User: A tryptophan in a loop near the N-terminus marks this site on the target, a RidA family protein from Pseudomonadota. The binder is a nanobody, numbered sequentially rather than by an antibody scheme.

Target: MSDANSWPFSLVRRAGGLVFLSGEVPVADDGSIPEGITAQTDLVFKLISETLAGEGLSLDDVVSCMVHLADKADFADYNAAYRKHFKDPLPVRTTVQAQMIADVKLEVTVVAAARA

Starting binder: QLQLVESGGGLVQAGGSLRLSCTASGSTYWMGWFRQGPGKEREFVASINLLNGRIYYADSVKGRFTISRDNAKNTLYLQMNSLKSEDTAVYYCAAVDLGSTGNKNGHWGKGTRVTVSS

The predicted pose of the binder on its target:
């Protein structure tokens, strides 16, 4: 039931044994954005975890991360925060510098593998 | 600047329903509803992240309230069913526009009063 809102996109789409999530930004339930790249990275993965949990999955099921990072000076701190959320085998990853539509320091789009 | 205009408040009997509306004058990436009851702090009710469609509800309204949005009209709705006296409050629409920095200093409407009578 995706029809309560007239969005031109899905939050989650399943296809071919994979689960695709829309890009996630570090905007909390009350609209606030935590200060700093470390807190924003942690919030993004918390929100991704919540979406995956609704699909019966966890961050352990993530196979791919696309990361848009606003300021490449944040790369080391972003990378350190990112590492805390994943275990081996790690997802494949792309990180690029980009200005997001929201005024945030990063946006993360993941693909997960559905469980058998 | 970004203007938020709420409507739809009123007096309703317990168990009844109301639908609140909020029209935004410009582009936003987050919108939500907060409420403030008599003598209470403002509390979160429901929100939509407009970039990815993520929706949140406070536990106290989950299952009874439904947030939705008409993107063509730039209008946010809150359908409130099974209303209780505890839902009596001024309801505020809030939004964060595309130019805002990442904090709670978003935009607020003037509020619309909802009174739930026993």
């Amino acid at each position: 039931m995706s029809d309560a809102n007239s969005w031109p996109f899905s939050l989650v789409r399943r296809a071919g044994g994979l689960v695709f999530l829309s890009g996630e930004v570090p905007v909390a339930d009350d609209g606030s954005i935590p200060e700093g790249i470390t807190a924003q990275t942690d919030l993004v993965f918390k929100l991704i975890s919540e979406t995956l949990a609704g699909e019966g999955l966890s961050l352990d099921d993530v196979v791919s991360c696309m990361v848009h990072l606003a300021d490449k000076a944040d790369f080391a701190d972003y990378n350190a925060a990112y590492r805390k959320h994943f275990k081996d085998p790690l997802p494949v990853r792309t990180t690029v510098q980009a200005q997001m539509i929201a005024d945030v320091k990063l946006e993360v789009t993941v693909v997960a593998a559905a469980r058998a | 600047q970004l203007q938020l205009v709420e409507s739809g408040g009123g007096l309703v009997q317990a168990g009844g329903s109301l639908r609140l509306s909020c029209t935004a004058s410009g582009s936003t990436y987050w919108m939500g509803w907060f409420r403030q009851g008599p003598g209470k702090e403002r509390e979160f009710v429901a929100s939509i992240n407009l970039l990815n469609g993520r929706i949140y509800y406070a536990d106290s309204v989950k299952g009874r309230f439904t947030i939705s949005r008409d993107n063509a009209k730039n209008t946010l709705y809150l359908q409130m069913n099974s209303l209780k006296s505890e839902d009596t409050a001024v309801y505020y629409c809030a939004a964060v526009d595309l130019g805002s920095t990442g904090n709670k200093n978003g935009h607020w409407g003037k509020g619309t009063r909802v009174t739930v009578s026993s």

Binder Ile48 rests against that tryptophan, target Trp7. What does Ile48Leu do?

Model: Every structure and effect on binding described here comes from computation, not from an experiment. Ile48Leu is predicted to leave binding about the same. Leucine also meets Trp7, so either hydrophobic shape seems to serve. The parent sequence, meaning the best design so far, stays as it is.

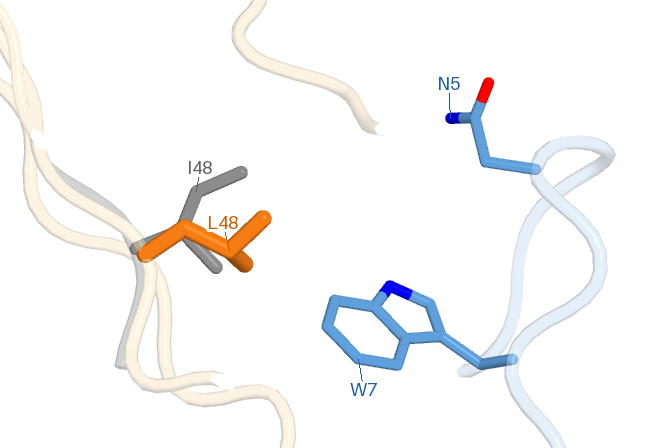
Ile48Leu beside target Asn5 and Trp7, with the old side chain gray, the new one orange and target residues blue. Only one of the repeated predictions is pictured each time, with dashes for its possible hydrogen bonds; the text counts only contacts that most of the models share.

User: Binder Tyr56 lies against target Asp29 and Leu47. What about Tyr56Ala?

Model: This mutation is predicted to boost binding greatly, and it enters the parent sequence. Alanine still touches Asp29, and binder Arg54 gains a salt bridge to target Glu50. The ring may have been crowding this patch.

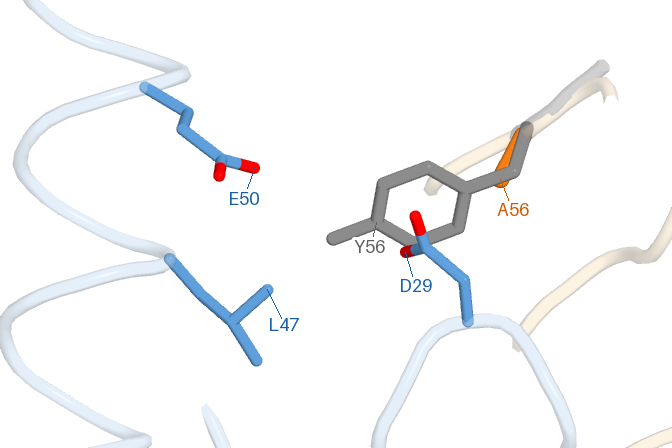
Tyr56Ala with target Asp29, Leu47 and Glu50.

User: Binder Asn52 touches target Leu11 and hydrogen-bonds to Glu24 and the Gly23 backbone. Binder Thr101 grazes target Asp103, to which binder Gly102 makes a backbone hydrogen bond. How do Asn52Lys, Thr101Asp and Gly102Lys fare together?

Model: They are predicted to diminish binding. Lys52 forms a salt bridge with target Glu24, but the bonds to Gly23 and Asp103 disappear. Those losses may matter, though no single mutation can be blamed.

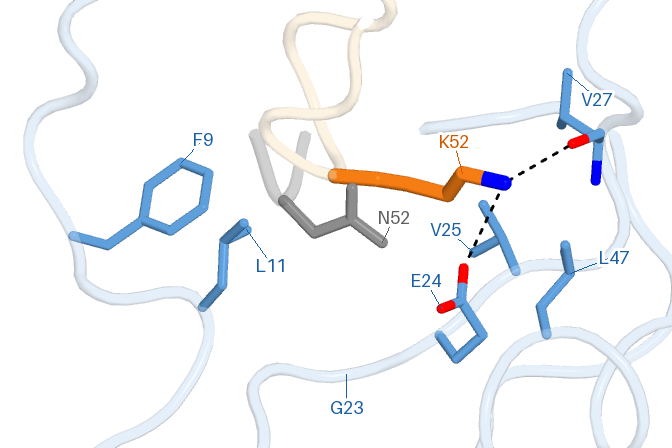
Asn52Lys with target Gly23, Glu24, Val25 and Val27.

User: Binder Ser47 hydrogen-bonds to the backbone of target Asp29. And Ser47Lys?

Model: It is predicted to diminish binding sharply. Lysine pairs with Asp29's charge, but the backbone bond goes, and binder Phe44 and Ala56 lose contacts with that loop. The long side chain probably fits poorly.

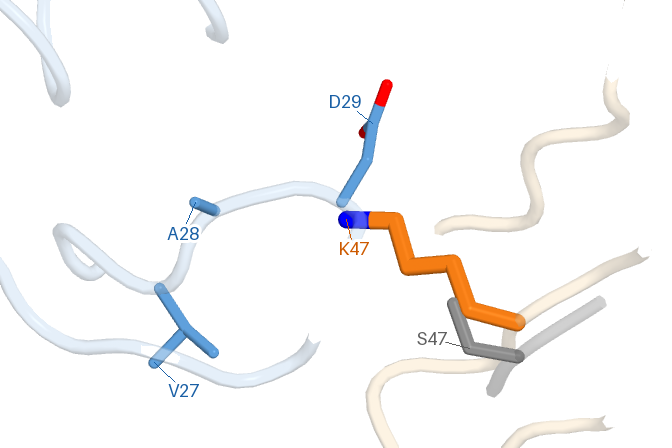
Ser47Lys with target Val27, Ala28 and Asp29.

User: What does Asn52Leu do, given the asparagine's bonds to target Gly23 and Glu24?

Model: Predicted binding is greatly diminished. Leucine contacts target Leu11, Ser22 and Glu24, but its side chain cannot hydrogen-bond, which likely leaves polar groups there unsatisfied.

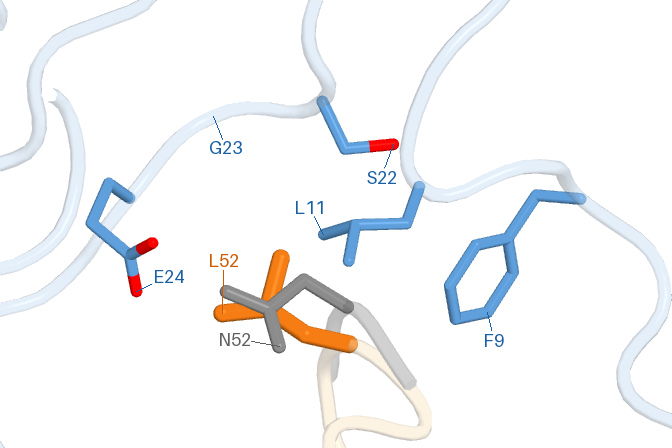
Asn52Leu with target Leu11, Ser22, Gly23 and Glu24.

User: And Asn52Ser, replacing the same asparagine?

Model: Serine is predicted to diminish binding. It keeps a hydrogen bond to target Glu24 but seems too short to reach Gly23 and Leu11 as well.

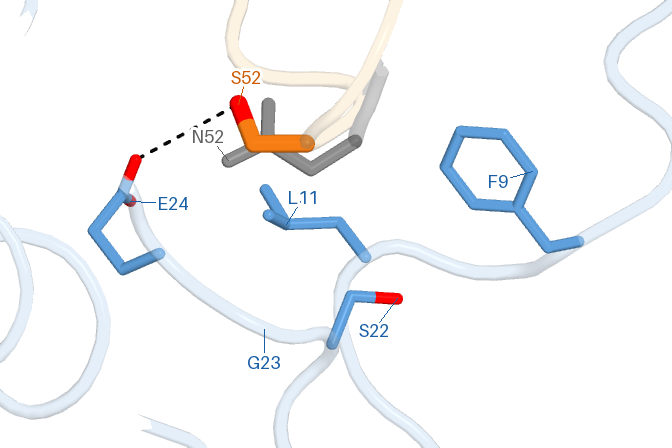
Asn52Ser with target Leu11, Gly23 and Glu24.

User: Binder Ala56 touches target Asp29. What follows from Ala56Lys?

Model: Diminished binding is the prediction. Lysine meets Asp29 without forming a salt bridge, and binder Phe44 loses target Asp30. As with tyrosine, bulk may be the trouble.

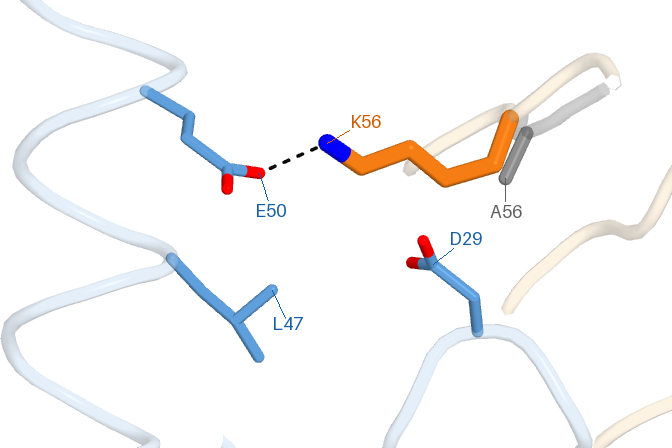
Ala56Lys with target Asp29, Leu47 and Glu50.

User: The backbone of binder Gly102 bonds to target Asp103. What about Gly102Asp?

Model: Predicted binding is essentially unchanged. Aspartate makes no lasting contact with the target, suggesting that this bond is dispensable.

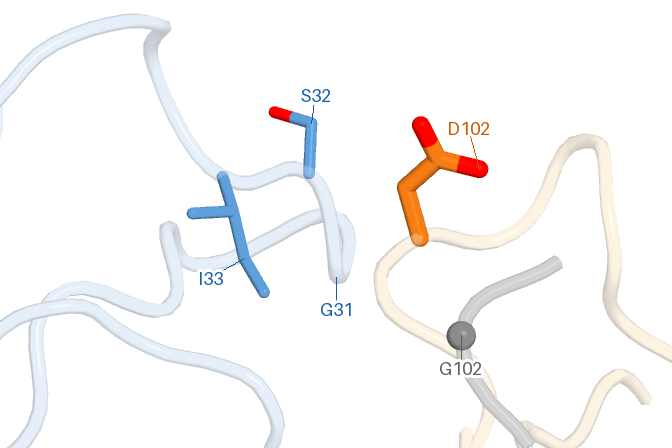
Gly102Asp near target Gly31, Ser32 and Ile33, with the old binder laid onto the new pose.

User: Binder Tyr29 sits against target Ala102. How does Tyr29Phe compare?

Model: Binding is expected to hold level. Phenylalanine keeps Ala102 and adds target Val27, while binder Leu51 loses target Ile101 and Ala102. The hydroxyl appears unnecessary.

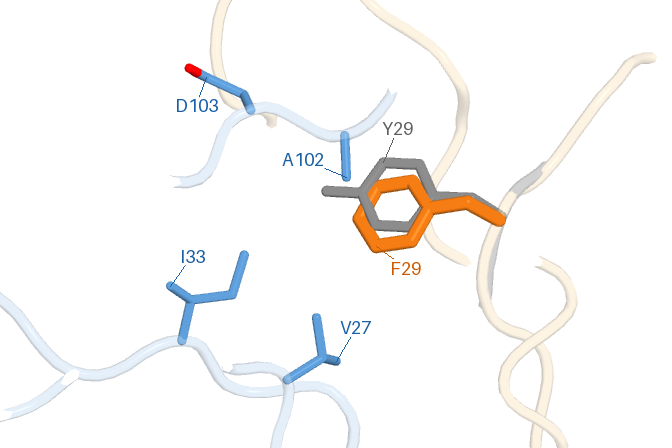
Tyr29Phe with target Val27 and Ala102.

User: Binder Trp30 lies across target Val27, Asp30 and Gly31. What does Trp30Pro do?

Model: It is predicted to diminish binding severely. Proline has no stable contact, the pose shifts, and binder Asn52 loses its bond to target Gly23. Both the missing ring and proline's backbone constraint could contribute.

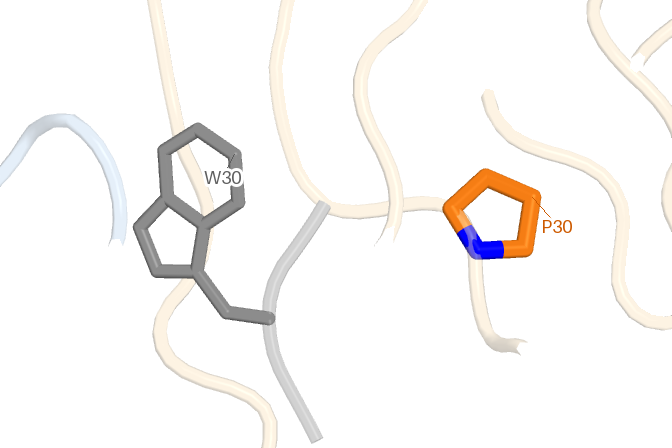
Trp30Pro, with the old binder laid onto the new pose.

User: Binder Arg54 forms salt bridges with target Glu24 and Glu50 and hydrogen bonds with Thr51 and the Leu47 backbone. Binder Val96 and Asn103 lack steady partners. What about Arg54Lys, Val96Arg and Asn103Gly together?

Model: The combination is predicted to boost binding and becomes the parent sequence. Lys54 keeps the links to target Glu50 and Leu47, while Gly103 just brushes target Asp103. Arg96 bonds to the target's Gly31 backbone and rests against Ile33. That added grip may help, but the mutations' shares cannot be separated.

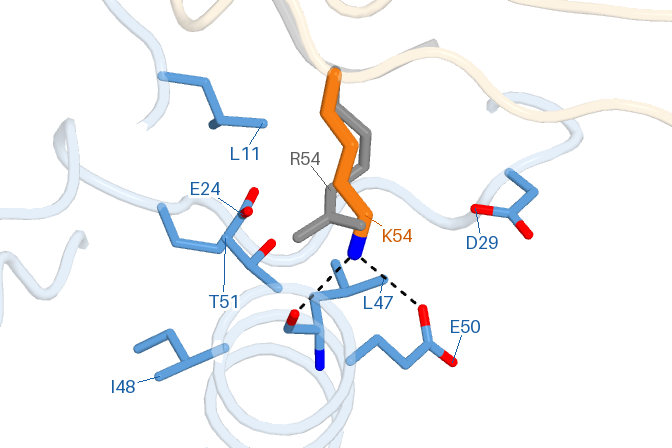
Arg54Lys with target Glu24, Leu47, Glu50 and Thr51.

User: Binder Asn105 makes no lasting target contact. And Asn105Pro?

Model: Predicted binding gets a boost, so proline joins the parent sequence. It settles against target Gly31, and binder Gly103 gains a backbone-to-backbone hydrogen bond with target Ile33. Proline's rigidity plausibly holds the binder loop in a suitable shape.

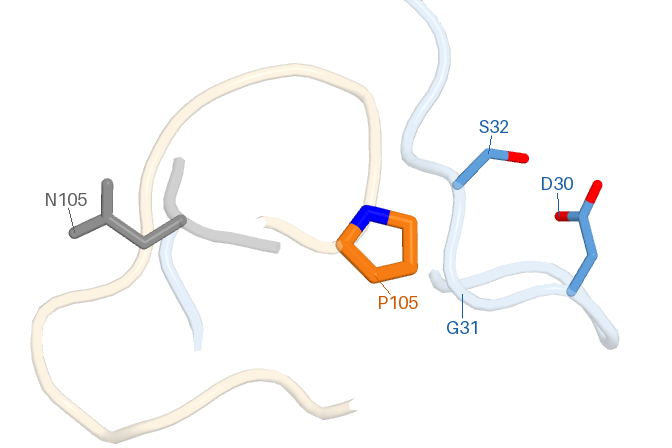
Asn105Pro near target Asp30, Gly31 and Ser32, with the old binder laid onto the new pose.

User: With that glycine bonded to target Ile33, what does Gly103Leu do?

Model: No appreciable change in binding is predicted. Leucine keeps the bond and also touches target Glu35. A backbone interaction evidently need not require glycine.

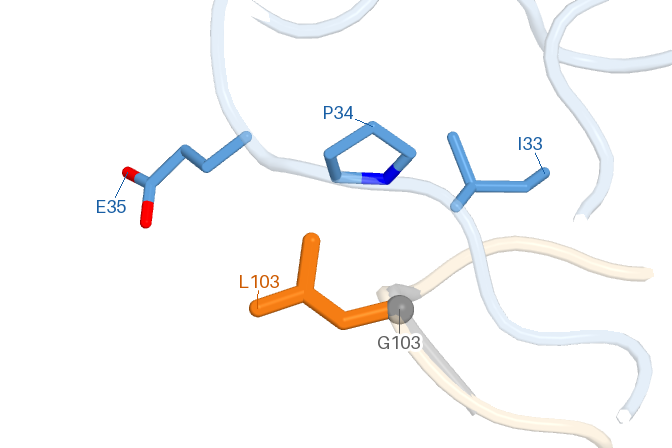
Gly103Leu with target Ile33, Pro34 and Glu35.

User: Binder Gly53 skims target Trp7 and Phe9, while binder Ser100 and Thr101 graze target Asp103. How does a mutant with Gly53Glu, Ser100Arg and Thr101Asn fare?

Model: These mutations are predicted to diminish binding greatly. Target Asp103 gains a salt bridge to Arg100 and a bond to Asn101's backbone, but binder Ile48, Leu51 and Asn52 lose their links to target Trp7, Ile101 and Gly23, respectively. The loop around position 52 may be disturbed, though the responsible mutation is uncertain.

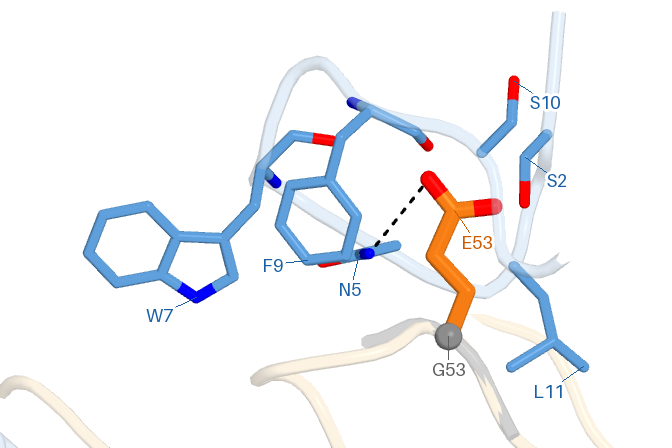
Gly53Glu with target Ser2, Trp7 and Phe9.

User: Binder Leu98 only brushes target Ile101. What about Leu98Phe?

Model: Modelled binding stays about the same. The ring contacts Ile101 more fully, and binder Leu51 reaches target Val25. The contacts do not explain why this brings no gain.

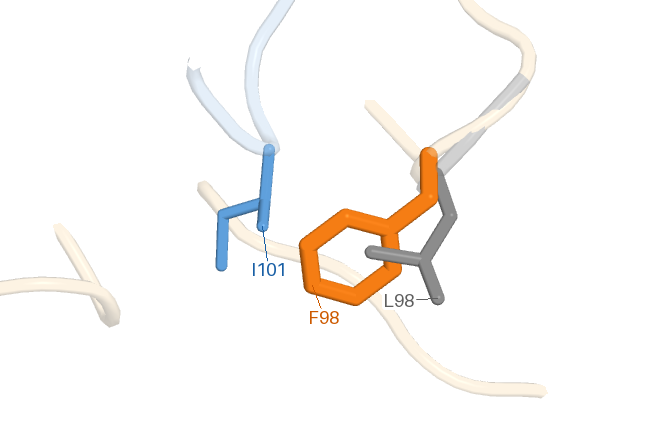
Leu98Phe with target Ile101.

User: What does Trp30Asn do where the binder's tryptophan spans target Val27, Asp30 and Gly31?

Model: Asparagine is predicted to diminish binding steeply. Only the Val27 contact survives. Together with the proline mutant, this suggests that the loop needs a broad side chain against it.

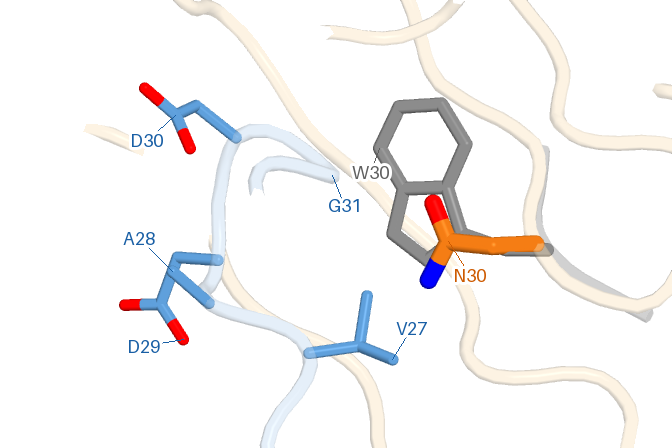
Trp30Asn with target Val27, Asp30 and Gly31.

User: And Tyr29Ala, where the binder's tyrosine meets target Ala102?

Model: The mutant has diminished predicted binding. Alanine scarcely reaches Ala102, although other binder residues pick up contacts. Since phenylalanine is tolerated, the ring is probably what counts.

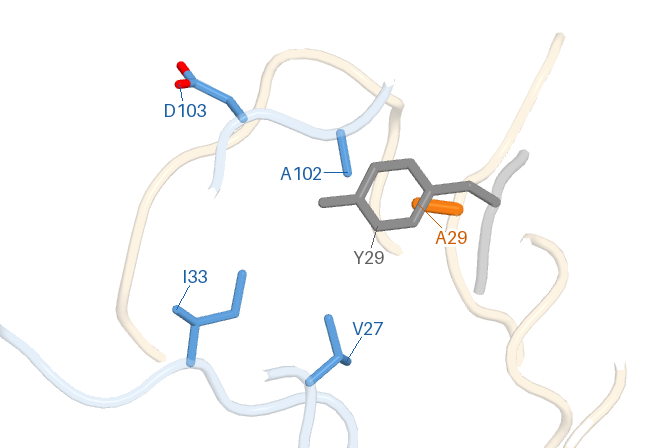
Tyr29Ala with target Val27 and Ala102.

User: Binder Arg96 engages target Gly31 and Ile33, binder Gly103 bonds to Ile33, and binder Pro105 touches Gly31. What about Arg96Val, Gly103Asp and Pro105Asn together?

Model: They are predicted to diminish binding by a wide margin. Val96 merely grazes target Gly31, and the other two lose steady contact. Undoing the helpful proline likely contributes, but the individual costs are unresolved.

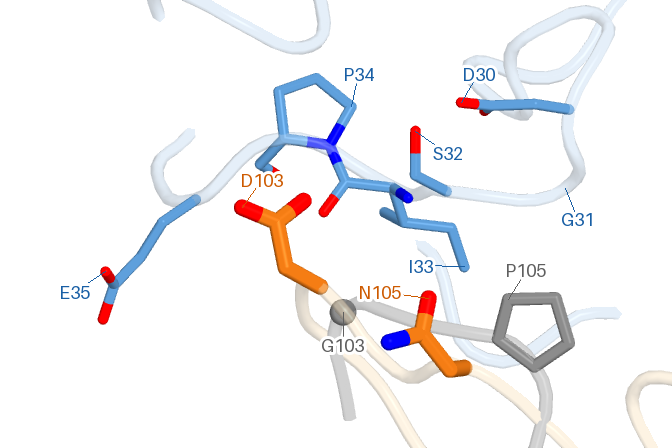
Gly103Asp and Pro105Asn with the target stretch from Asp30 to Glu35.

User: Which design is best overall?

Model: The one carrying Arg54Lys, Tyr56Ala, Val96Arg, Asn103Gly and Asn105Pro. It is predicted to bind far better than the starting binder, with a confidently modelled interface.

Final binder: QLQLVESGGGLVQAGGSLRLSCTASGSTYWMGWFRQGPGKEREFVASINLLNGKIAYADSVKGRFTISRDNAKNTLYLQMNSLKSEDTAVYYCAARDLGSTGGKPGHWGKGTRVTVSS

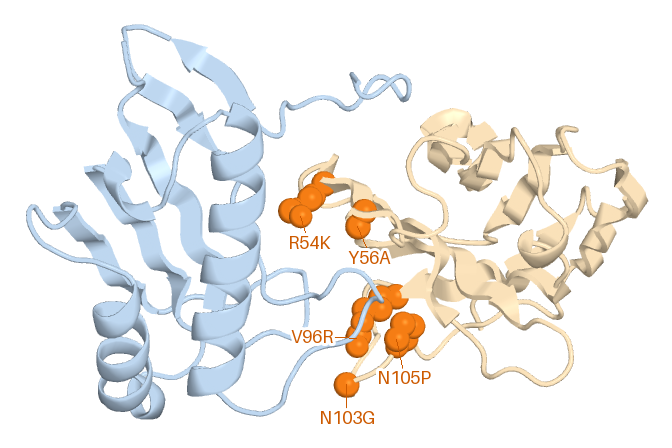
The final complex, with the target pale blue, the binder pale orange and side chains that differ from the start as orange spheres.

User: What does this target want from a binder?

Model: The predictions favor a close fit to the target loop from Val27 to Ile33. On the binder, that means broad Trp30, small hydrogen-bonding Ser47, compact Ala56 and rigid Pro105, with a backbone bond from position 103. Arg96 also grips this loop, though its benefit appears only alongside Lys54 and Gly103.

Elsewhere, they favor binder Asn52 bridging target Gly23 and Glu24, and an aromatic ring at binder position 29 against target Ala102. Hydrophobic binder residues 48 and 50 cover target Trp7, and a positive charge at 54 pairs with target Glu50.

They argue against replacing binder Trp30 or Asn52, shrinking position 29, or putting long side chains at 47 and 56. Although the site is acidic, a new salt bridge is not expected to pay for disrupted packing and lost backbone hydrogen bonds.